# Nanobody edits at a helical surface of a DUF1330 protein

The nanobody covers two helical stretches and an adjoining loop on its target, a DUF1330 domain-containing protein from Bacteroidota. This surface combines a hydrophobic patch with a polar, largely acidic rim.

Target: MQLIQIFLPLIEKETKDFARNLYTEIRKELMENFGGITTYTRSPATGLWKEESDKTVKDKIIIYEVMAEDLNRDWWKQYKQNLEEQFQQDEIIIRTWKIDVL

Starting nanobody: QVQLQESGGGLVQAGGSLRLSCAASGRTSSILILGWFRQAPGTEREFVAAILRSSEKTYYADSVKGRFTISIDKAKNTVYLQMNSLKPEDTAVYYCAALLRGEDGDTEWYWGQGTQVTVSS

Backbone model:
Amino acid sequence: MQLIQIFLPLIEKETKDFARNLYTEIRKELMENFGGITTYTRSPATGLWKEESDKTVKDKIIIYEVMAEDLNRDWWKQYKQNLEEQFQQDEIIIRTWKIDVL
Amino acid sequence: QVQLQESGGGLVQAGGSLRLSCAASGRTSSILILGWFRQAPGTEREFVAAILRSSEKTYYADSVKGRFTISIDKAKNTVYLQMNSLKPEDTAVYYCAALLRGEDGDTEWYWGQGTQVTVSS
């Protein structure tokens, strides 16, 4: 089994109603493709990283998590690009590792 | 900077149709997303529809799905909202909105002046 976590930005701006629409579509897509989703949305994490200008950027993030028997790398590569366009991010972090489900 | 000019609002009977237009000018090559929001008196501004400029993927609020259609003419930098089967609950000021990426890489929403849509029963 592969555990896959998607780090999504939490949008709190005046267009949060549009962001809610994006999150709803993502949940539907993940349910349809993987049959289940776990969401970590009640305690958003803070992501910190440096920009090229040596300025620290702070983002609030939420996590969408799925399990799959196999990792379809081509599908995830395309899905990652779609998410980057939807959220207008240079990079959306998706990480995965092998797990045993007892 | 970008300027957004809305048109096409007005008074219409329930069940009728209107088509809103929003012409963008200025730094239009920096536009990432175009969309429509609306605000009725005593309410918060709410999302109606959006279109991604590059992929043209569309998004709709549940309250308007199947009745409203957003489209874009990239050559004219103009976004349209076709509103069919209008209901009194659709009465609001409709705002065109554009998300732009600045030279520093930050993004910001720009807003039109709004156009009134009134749907009478």
């Amino acid at each position: 089994m592969q555990l896959i976590q998607i780090f999504l930005p939490l949008i709190e701006k005046e267009t949060k109603d549009f962001a809610r629409n994006l999150y709803t579509e993502i949940r539907k897509e993940l349910m349809e493709n993987f049959g289940g989703i776990t969401t970590y949305t009640r305690s958003p994490a803070t992501g910190l990283w440096k920009e090229e200008s040596d300025k620290t950027v702070k983002d609030k993030i939420i996590i969408y998590e799925v399990m799959a028997e196999d990792l379809n790398r081509d599908w995830w590569k395309q899905y990652k690009q779609n998410l980057e366009e939807q959220f207008q991010q240079d990079e959306i972090i998706i990480r995965t590792w092998k797990i045993d489900v007892l | 900077q970008v300027q957004l000019q809305e048109s096409g609002g007005g008074l219409v009977q329930a069940g009728g149709s209107l088509r809103l237009s929003c012409a963008a000018s200025g730094r239009t090559s920096s536009i990432l997303i175009l969309g429509w929001f609306r605000q009725a008196p005593g309410t918060e501004r709410e999302f109606v529809a959006a279109i991604l400029r590059s992929s043209e993927k569309t998004y709709y609020a549940d309250s308007v799905k199947g009745r409203f259609t957003i489209s874009i003419d990239k050559a004219k930098n103009t976004v349209y909202l076709q509103m069919n089967s209008l209901k009194p609950e659709d009465t609001a000021v409709y705002y065109c909105a554009a998300l732009l990426r600045g030279e520093d890489g930050d993004t910001e929403w720009y807003w039109g002046q709004g156009t009134q849509v009134t749907v009478s029963s």

Target Phe18 and Leu22 form the patch on one helix, Glu85 and Gln86 lie near the end of the other, and Gln88 and Asp90 follow in the loop. Numbering is sequential along each chain, not by antibody convention.

However plausible, all structures and binding effects described here are computed, not measured. Headings name binder edits made to the template, meaning the best design so far.

## Glycine in place of Leu52, alanine in place of Arg101

For target binding, this pair is predicted to be detrimental. In the template, CDR2 Leu52 rests against target Glu85 and Gln86, and CDR3 Arg101 hydrogen-bonds to the target's Gln88 backbone. Truncation probably sacrifices both interactions, although the mutant cannot be placed reliably.

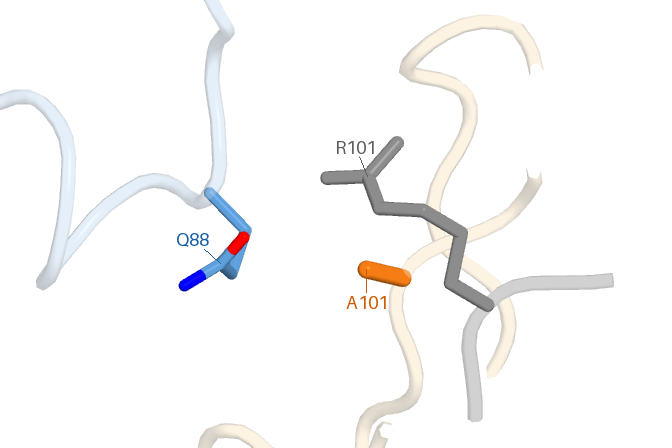
Alanine in place of Arg101 near target Gln88, with the old side chain gray, the new orange and target residues blue. Here and below, any dashes link polar atoms that lie close in one sampled model; the text counts only contacts that most of the models share.

## Tyrosine in place of Ala50, phenylalanine in place of Tyr59

Against the template, this CDR2 mutant is predicted to fare worse. Both original residues touch target Phe18, and Tyr59 also meets target Leu22 and Glu25 and hydrogen-bonds to Gln86. No dependable complex emerges; crowding at 50 or the missing hydroxyl could be responsible.

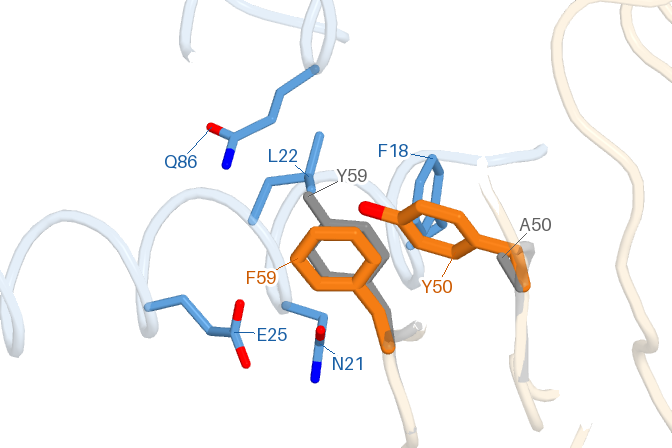
Binder Phe59 and Tyr50, overlaid on the template pose, near target Phe18 and Gln86.

## Valine in place of Ile33, tryptophan in place of Tyr59, glycine in place of Arg101

This sequence is expected to bind more loosely. Its orientation is uncertain, but the edits shorten CDR1 Ile33 beside target Phe18, enlarge the ring over the patch and delete a hydrogen-bond donor to the target loop.

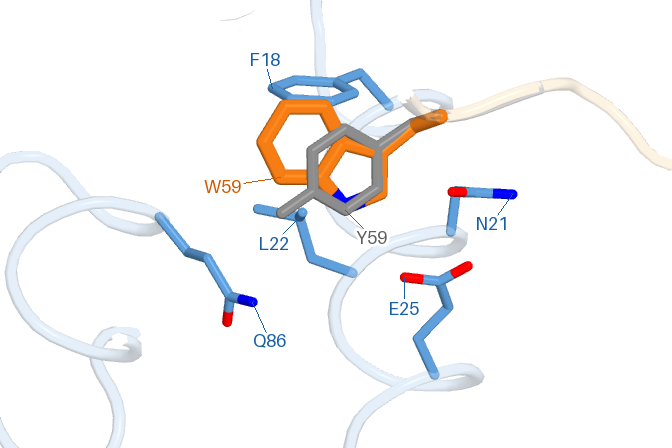
Binder Trp59, overlaid on the template pose, near target Phe18 and Leu22.

## Aspartate in place of Ile33, serine in place of Ala50, glycine in place of Ser54, valine in place of Tyr59

The computed effect on binding is unfavorable. Binder Ile33 and Ala50 contact target Phe18, whose ring probably suits polar replacements poorly, while CDR2 Ser54 only grazes target Glu85. The new contacts are unresolved.

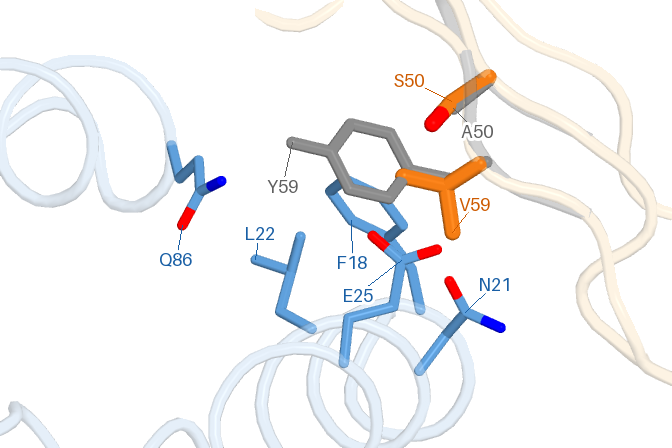
Binder Val59 and Ser50, overlaid on the template pose, near target Phe18 and Leu22.

## Valine in place of Ser55, glutamine in place of Tyr59, alanine in place of Trp109

The prediction places this mutant below the template. CDR2 Ser55 hydrogen-bonds to target Glu85, and CDR3 Trp109 covers target Thr15 and Phe18. Losing the serine hydroxyl and two aromatic side chains may explain why no clear binding mode appears.

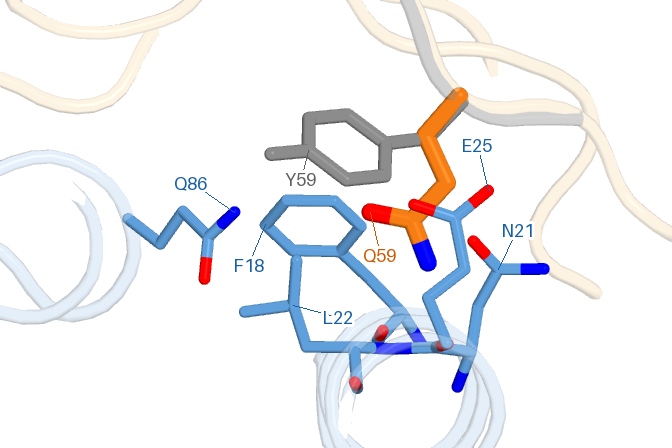
Binder Gln59, overlaid on the template pose, near target Leu22 and Gln86.

## Histidine in place of Leu32 and Ala50, valine in place of Ile33, glutamate in place of Tyr59

Looser binding is predicted for this sequence. CDR1 Leu32 originally lies against target Gln88, and the other three against target Phe18. The mutant's placement is doubtful, but its glutamate might be repelled by target Glu25.

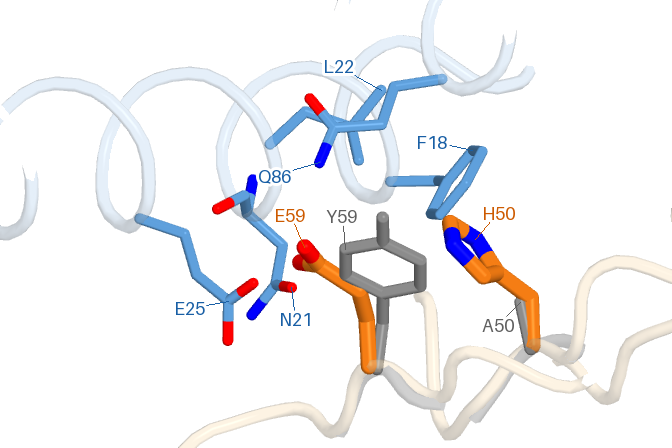
Binder Glu59 and His50, overlaid on the template pose, near target Phe18 and Glu25.

## Asparagine in place of Leu32, arginine in place of Lys57, leucine in place of Tyr59

As far as predicted binding goes, these edits are beneficial. Binder Asn32 adds a hydrogen bond to target Gln88. CDR2 Arg57 keeps the salt bridge to target Glu29 and reaches Asn82. Binder Leu59 gives up target Gln86 but lies against Phe18, Asn21, Leu22 and Glu25, suggesting that a branched aliphatic group fits this helix well.

Elsewhere, binder Arg101 gains a salt bridge to target Asp90, while binder Ile33 loses its packing and Tyr60 and Trp111 lose hydrogen bonds. All three edits enter the template, their contributions unseparated.

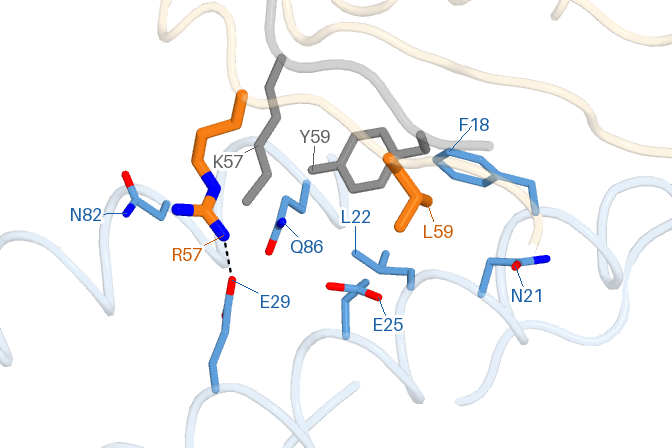
Binder Leu59 and Arg57 near target Phe18, Leu22, Glu29 and Asn82.

## Arginine in place of Leu99, glutamate in place of Asp106

Against the template, this CDR3 mutant is predicted to fare better. Leu99 only brushes target Gln88, whereas Arg99 hydrogen-bonds to the target backbone at Glu85 and Gln86, plausibly satisfying carbonyls exposed at the helix end. Neither residue at 106 makes lasting contact.

Binder Asn32 also bonds to the target's Glu85 backbone, and binder Ile33 regains target Phe18 as Ala50 leaves it. Both edits are carried forward.

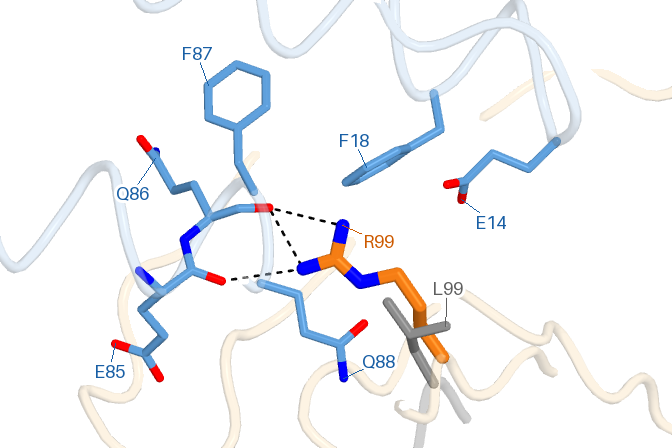
Arginine in place of Leu99 near target Glu85, Gln86 and Gln88.

## Glycine in place of Leu52, asparagine in place of Ser54, glutamate in place of Leu100, phenylalanine in place of Trp109

This sequence is expected to bind far more loosely. No trustworthy arrangement is found. Smaller residues at 52 and 109 may reduce packing on both target helices, while CDR3 position 100, which skims target Gln88, brings negative charge toward an acidic rim.

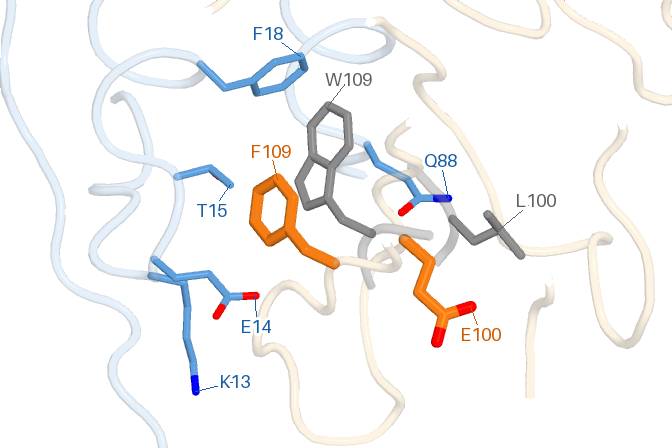
Binder Phe109 and Glu100 near target Glu14, Thr15, Phe18 and Gln88.

## Phenylalanine in place of Leu52, arginine in place of Ser54, leucine in place of Arg57, valine in place of Leu100

The modelled effect on binding is beneficial. Binder Phe52 presents a broader face to target Glu85 and Gln86. Arg54 keeps a backbone hydrogen bond to target Glu85, adding a salt bridge to it and a bond to the Gln81 backbone. Leu57 retains target Asn82 but forfeits the Glu29 salt bridge, and Val100 remains peripheral.

A firmer hold around target Glu85 may outweigh that loss. All four edits join the template.

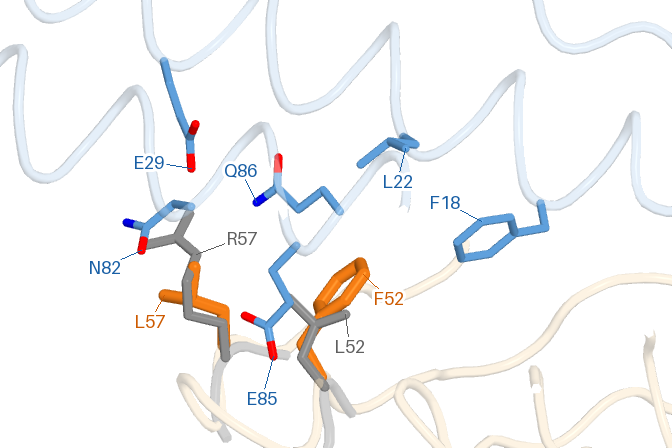
Binder Phe52 and Leu57 near target Glu29, Asn82, Glu85 and Gln86.

## Threonine in place of Ser55, phenylalanine in place of Leu59

The prediction puts this mutant far below the template. Branching at 55 could disturb two hydrogen bonds to target Glu85, and a rigid ring may not fit leucine's place on the patch. Without a credible complex, both explanations remain tentative.

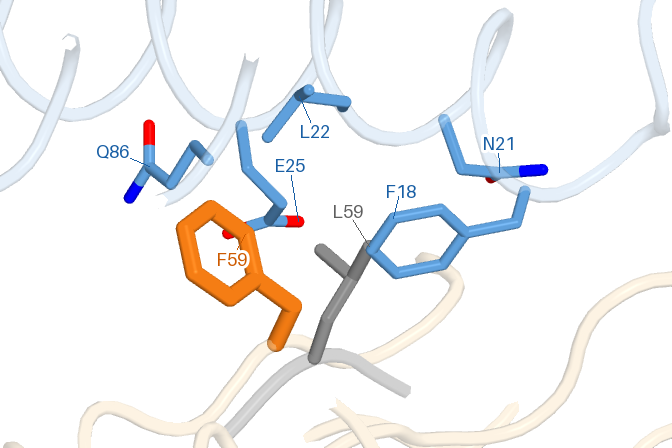
Phenylalanine in place of Leu59 near target Phe18 and Leu22.

## Isoleucine in place of Phe52, phenylalanine in place of Leu59 and Trp109, tyrosine in place of Arg101

Much looser binding is predicted. Three packing residues change shape together, and tyrosine cannot reproduce arginine's salt bridge to target Asp90. The resulting geometry is too uncertain to interpret.

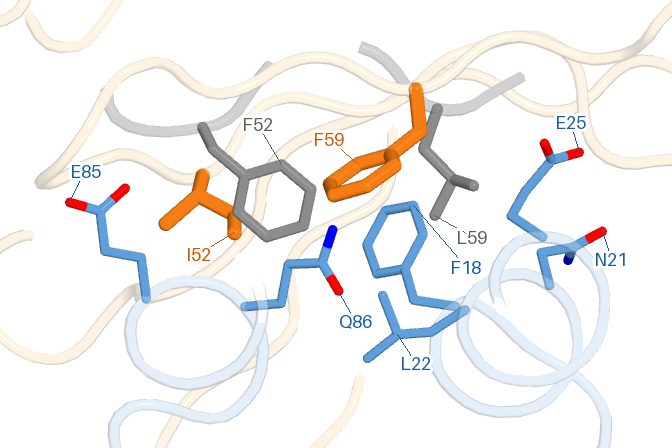
Binder Phe59 and Ile52 near target Phe18, Glu85 and Gln86.

## Leucine in place of Arg99 and Val100

For target binding, these reversions are predicted to be detrimental. Binder Leu99 leans on target Gln88, but its side chain cannot bond to the Glu85 and Gln86 backbone. Binder Asn32 also shifts its bond from target Glu85 to Gln88. Position 100 loses only a marginal contact, so the missing arginine is the likelier cause.

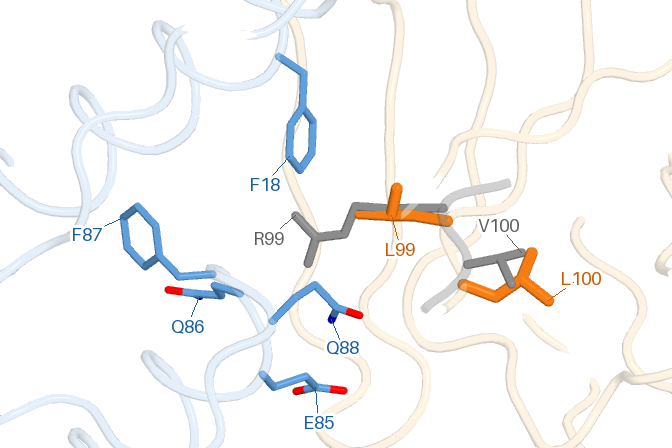
Binder Leu99 and Leu100 near target Glu85, Gln86 and Gln88.

## Arginine in place of Ser55, tyrosine in place of Arg99 and Arg101, glutamine in place of Val100

Against the template, this mutant is computed to be far worse. Binder Arg55 gains hydrogen bonds to target Gln78, Gln81 and Asn82, but the edited CDR3 residues largely disengage. The new bonds apparently cannot replace those to the target's helix end and Asp90.

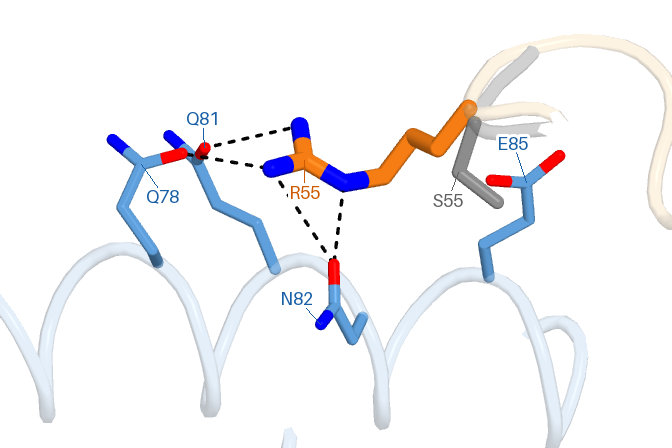
Arginine in place of Ser55 near target Gln78, Gln81, Asn82 and Glu85.

## Tyrosine in place of Leu59, proline in place of Glu103

This sequence is expected to bind much more loosely. Binder Tyr59 recovers its hydrogen bond to target Gln86 but lacks leucine's packing against Phe18 and Asn21. CDR3 position 103 has no persistent contact either way, which implicates tyrosine, although proline could alter the loop.

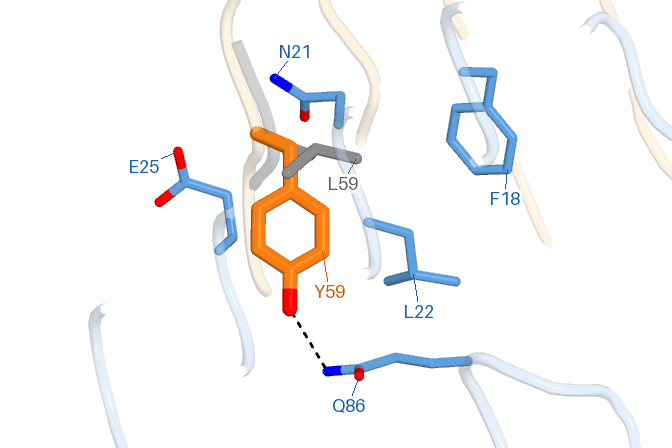
Tyrosine in place of Leu59 near target Phe18, Asn21 and Gln86.

## Tyrosine in place of Phe52, threonine in place of Val100

The predicted effect on binding is detrimental. Binder Tyr52 preserves the packing and bonds to the target's Gln86 backbone, while Thr100 makes no stable contact. However, binder Asn32, Arg54 and Arg99 each lose a hydrogen bond to target Glu85, suggesting that the added hydroxyl unsettles this network.

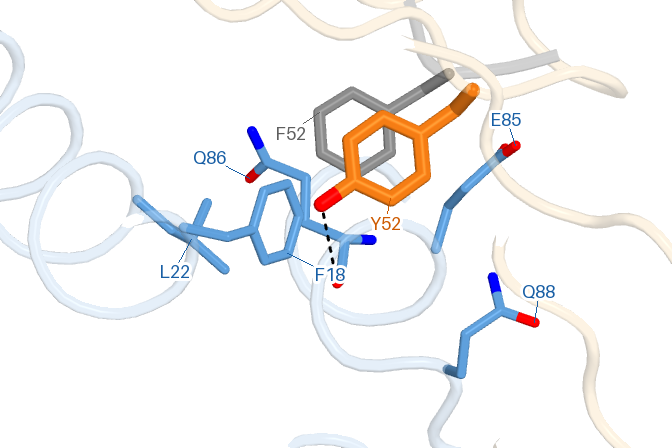
Tyrosine in place of Phe52 near target Glu85 and Gln86.

## Leucine in place of Asn32 and Phe52, lysine in place of Leu57, tyrosine in place of Leu59

The prediction ranks these reversions far below the template. Binder Lys57 restores the salt bridge to target Glu29, and Tyr59 the bond to target Gln86. Yet position 32 and the unedited Arg99 both release the target backbone, so that arginine seems to depend on its neighbors.

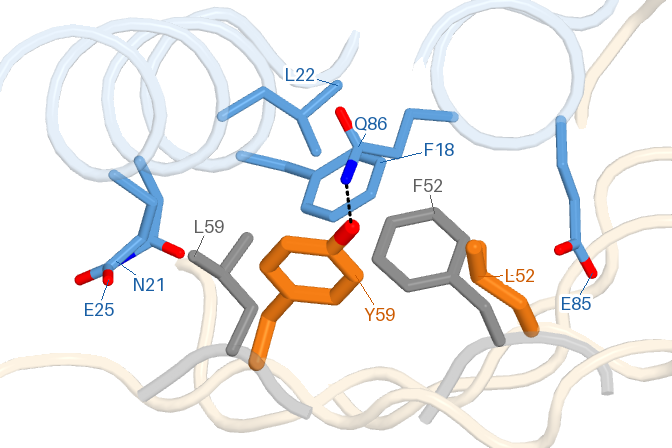
Binder Tyr59 and Leu52 near target Phe18, Glu85 and Gln86.

## Tyrosine in place of Asn32, glutamate in place of Leu59

Far looser binding is expected. The mutant finds no convincing position. Tyrosine may be too large to copy asparagine's bond to the target's Glu85 backbone, and glutamate would put charge against the patch, beside target Glu25.

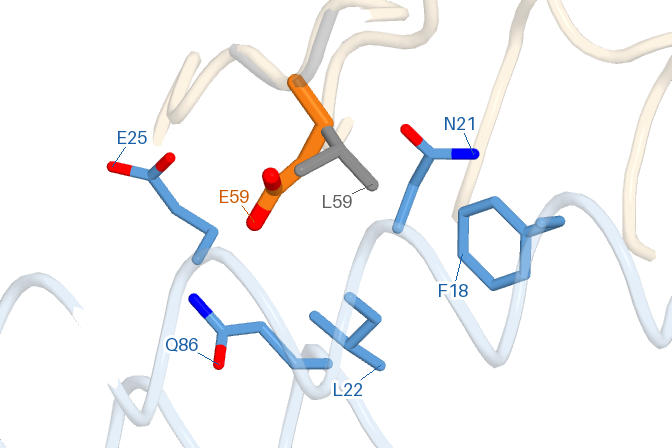
Binder Glu59, overlaid on the template pose, near target Phe18 and Glu25.

## Methionine in place of Arg53, tyrosine in place of Leu57 and Leu59

For binding, these CDR2 edits are predicted to be strongly detrimental. Position 53 stays marginal, Tyr57 loses target Asn82, and Tyr59 again trades target Phe18 and Asn21 for a bond to Gln86. Poorer packing probably contributes; binder Asp62 also nears like-charged target Glu25, though it pairs with Lys28.

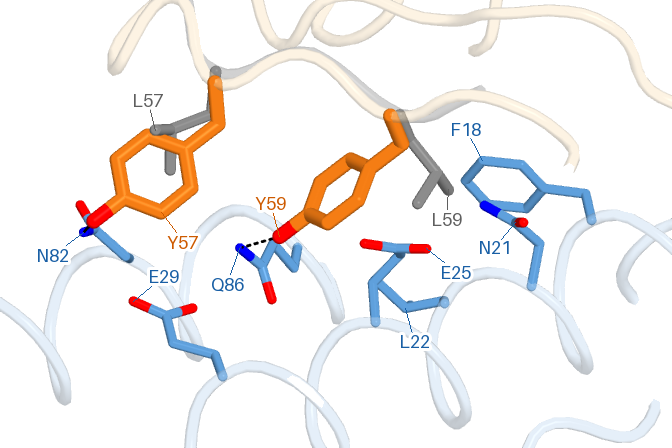
Binder Tyr59 and Tyr57 near target Phe18, Asn82 and Gln86.

## What the target wants from a binder

The best design carries Asn32, Phe52, Arg54, Leu57, Leu59, Arg99, Val100 and Glu106. It is predicted to bind far better than the starting nanobody, with moderate confidence in the modelled interface.

Final nanobody: QVQLQESGGGLVQAGGSLRLSCAASGRTSSINILGWFRQAPGTEREFVAAIFRRSELTLYADSVKGRFTISIDKAKNTVYLQMNSLKPEDTAVYYCAARVRGEDGETEWYWGQGTQVTVSS

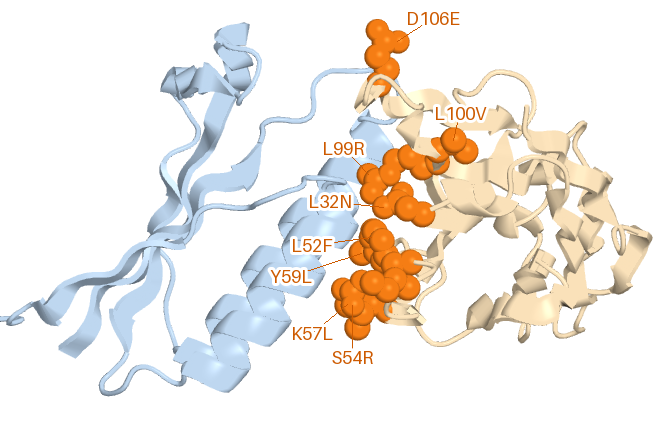
The final complex, with the target pale blue, the binder pale orange and side chains differing from the start as orange spheres.

The predictions favor hydrophobic cover for target Phe18, supplied by binder Ile33, framework Phe47, Leu59 and Trp109. On the other helix, they favor nonpolar binder Phe52 and Leu57, with Asn32, Arg54, Ser55 and Arg99 hydrogen-bonding around target Glu85. At the loop, binder Arg101 pairs with target Asp90, and binder Thr107 bonds to target Gln88.

They disfavor aromatic or acidic replacements for binder Leu59, removal of Arg99 or Arg101, smaller side chains at 52 and 109, and new hydrogen bonds gained at the expense of the helix-end network. Because every mutant combines edits, these single-position preferences remain inferences.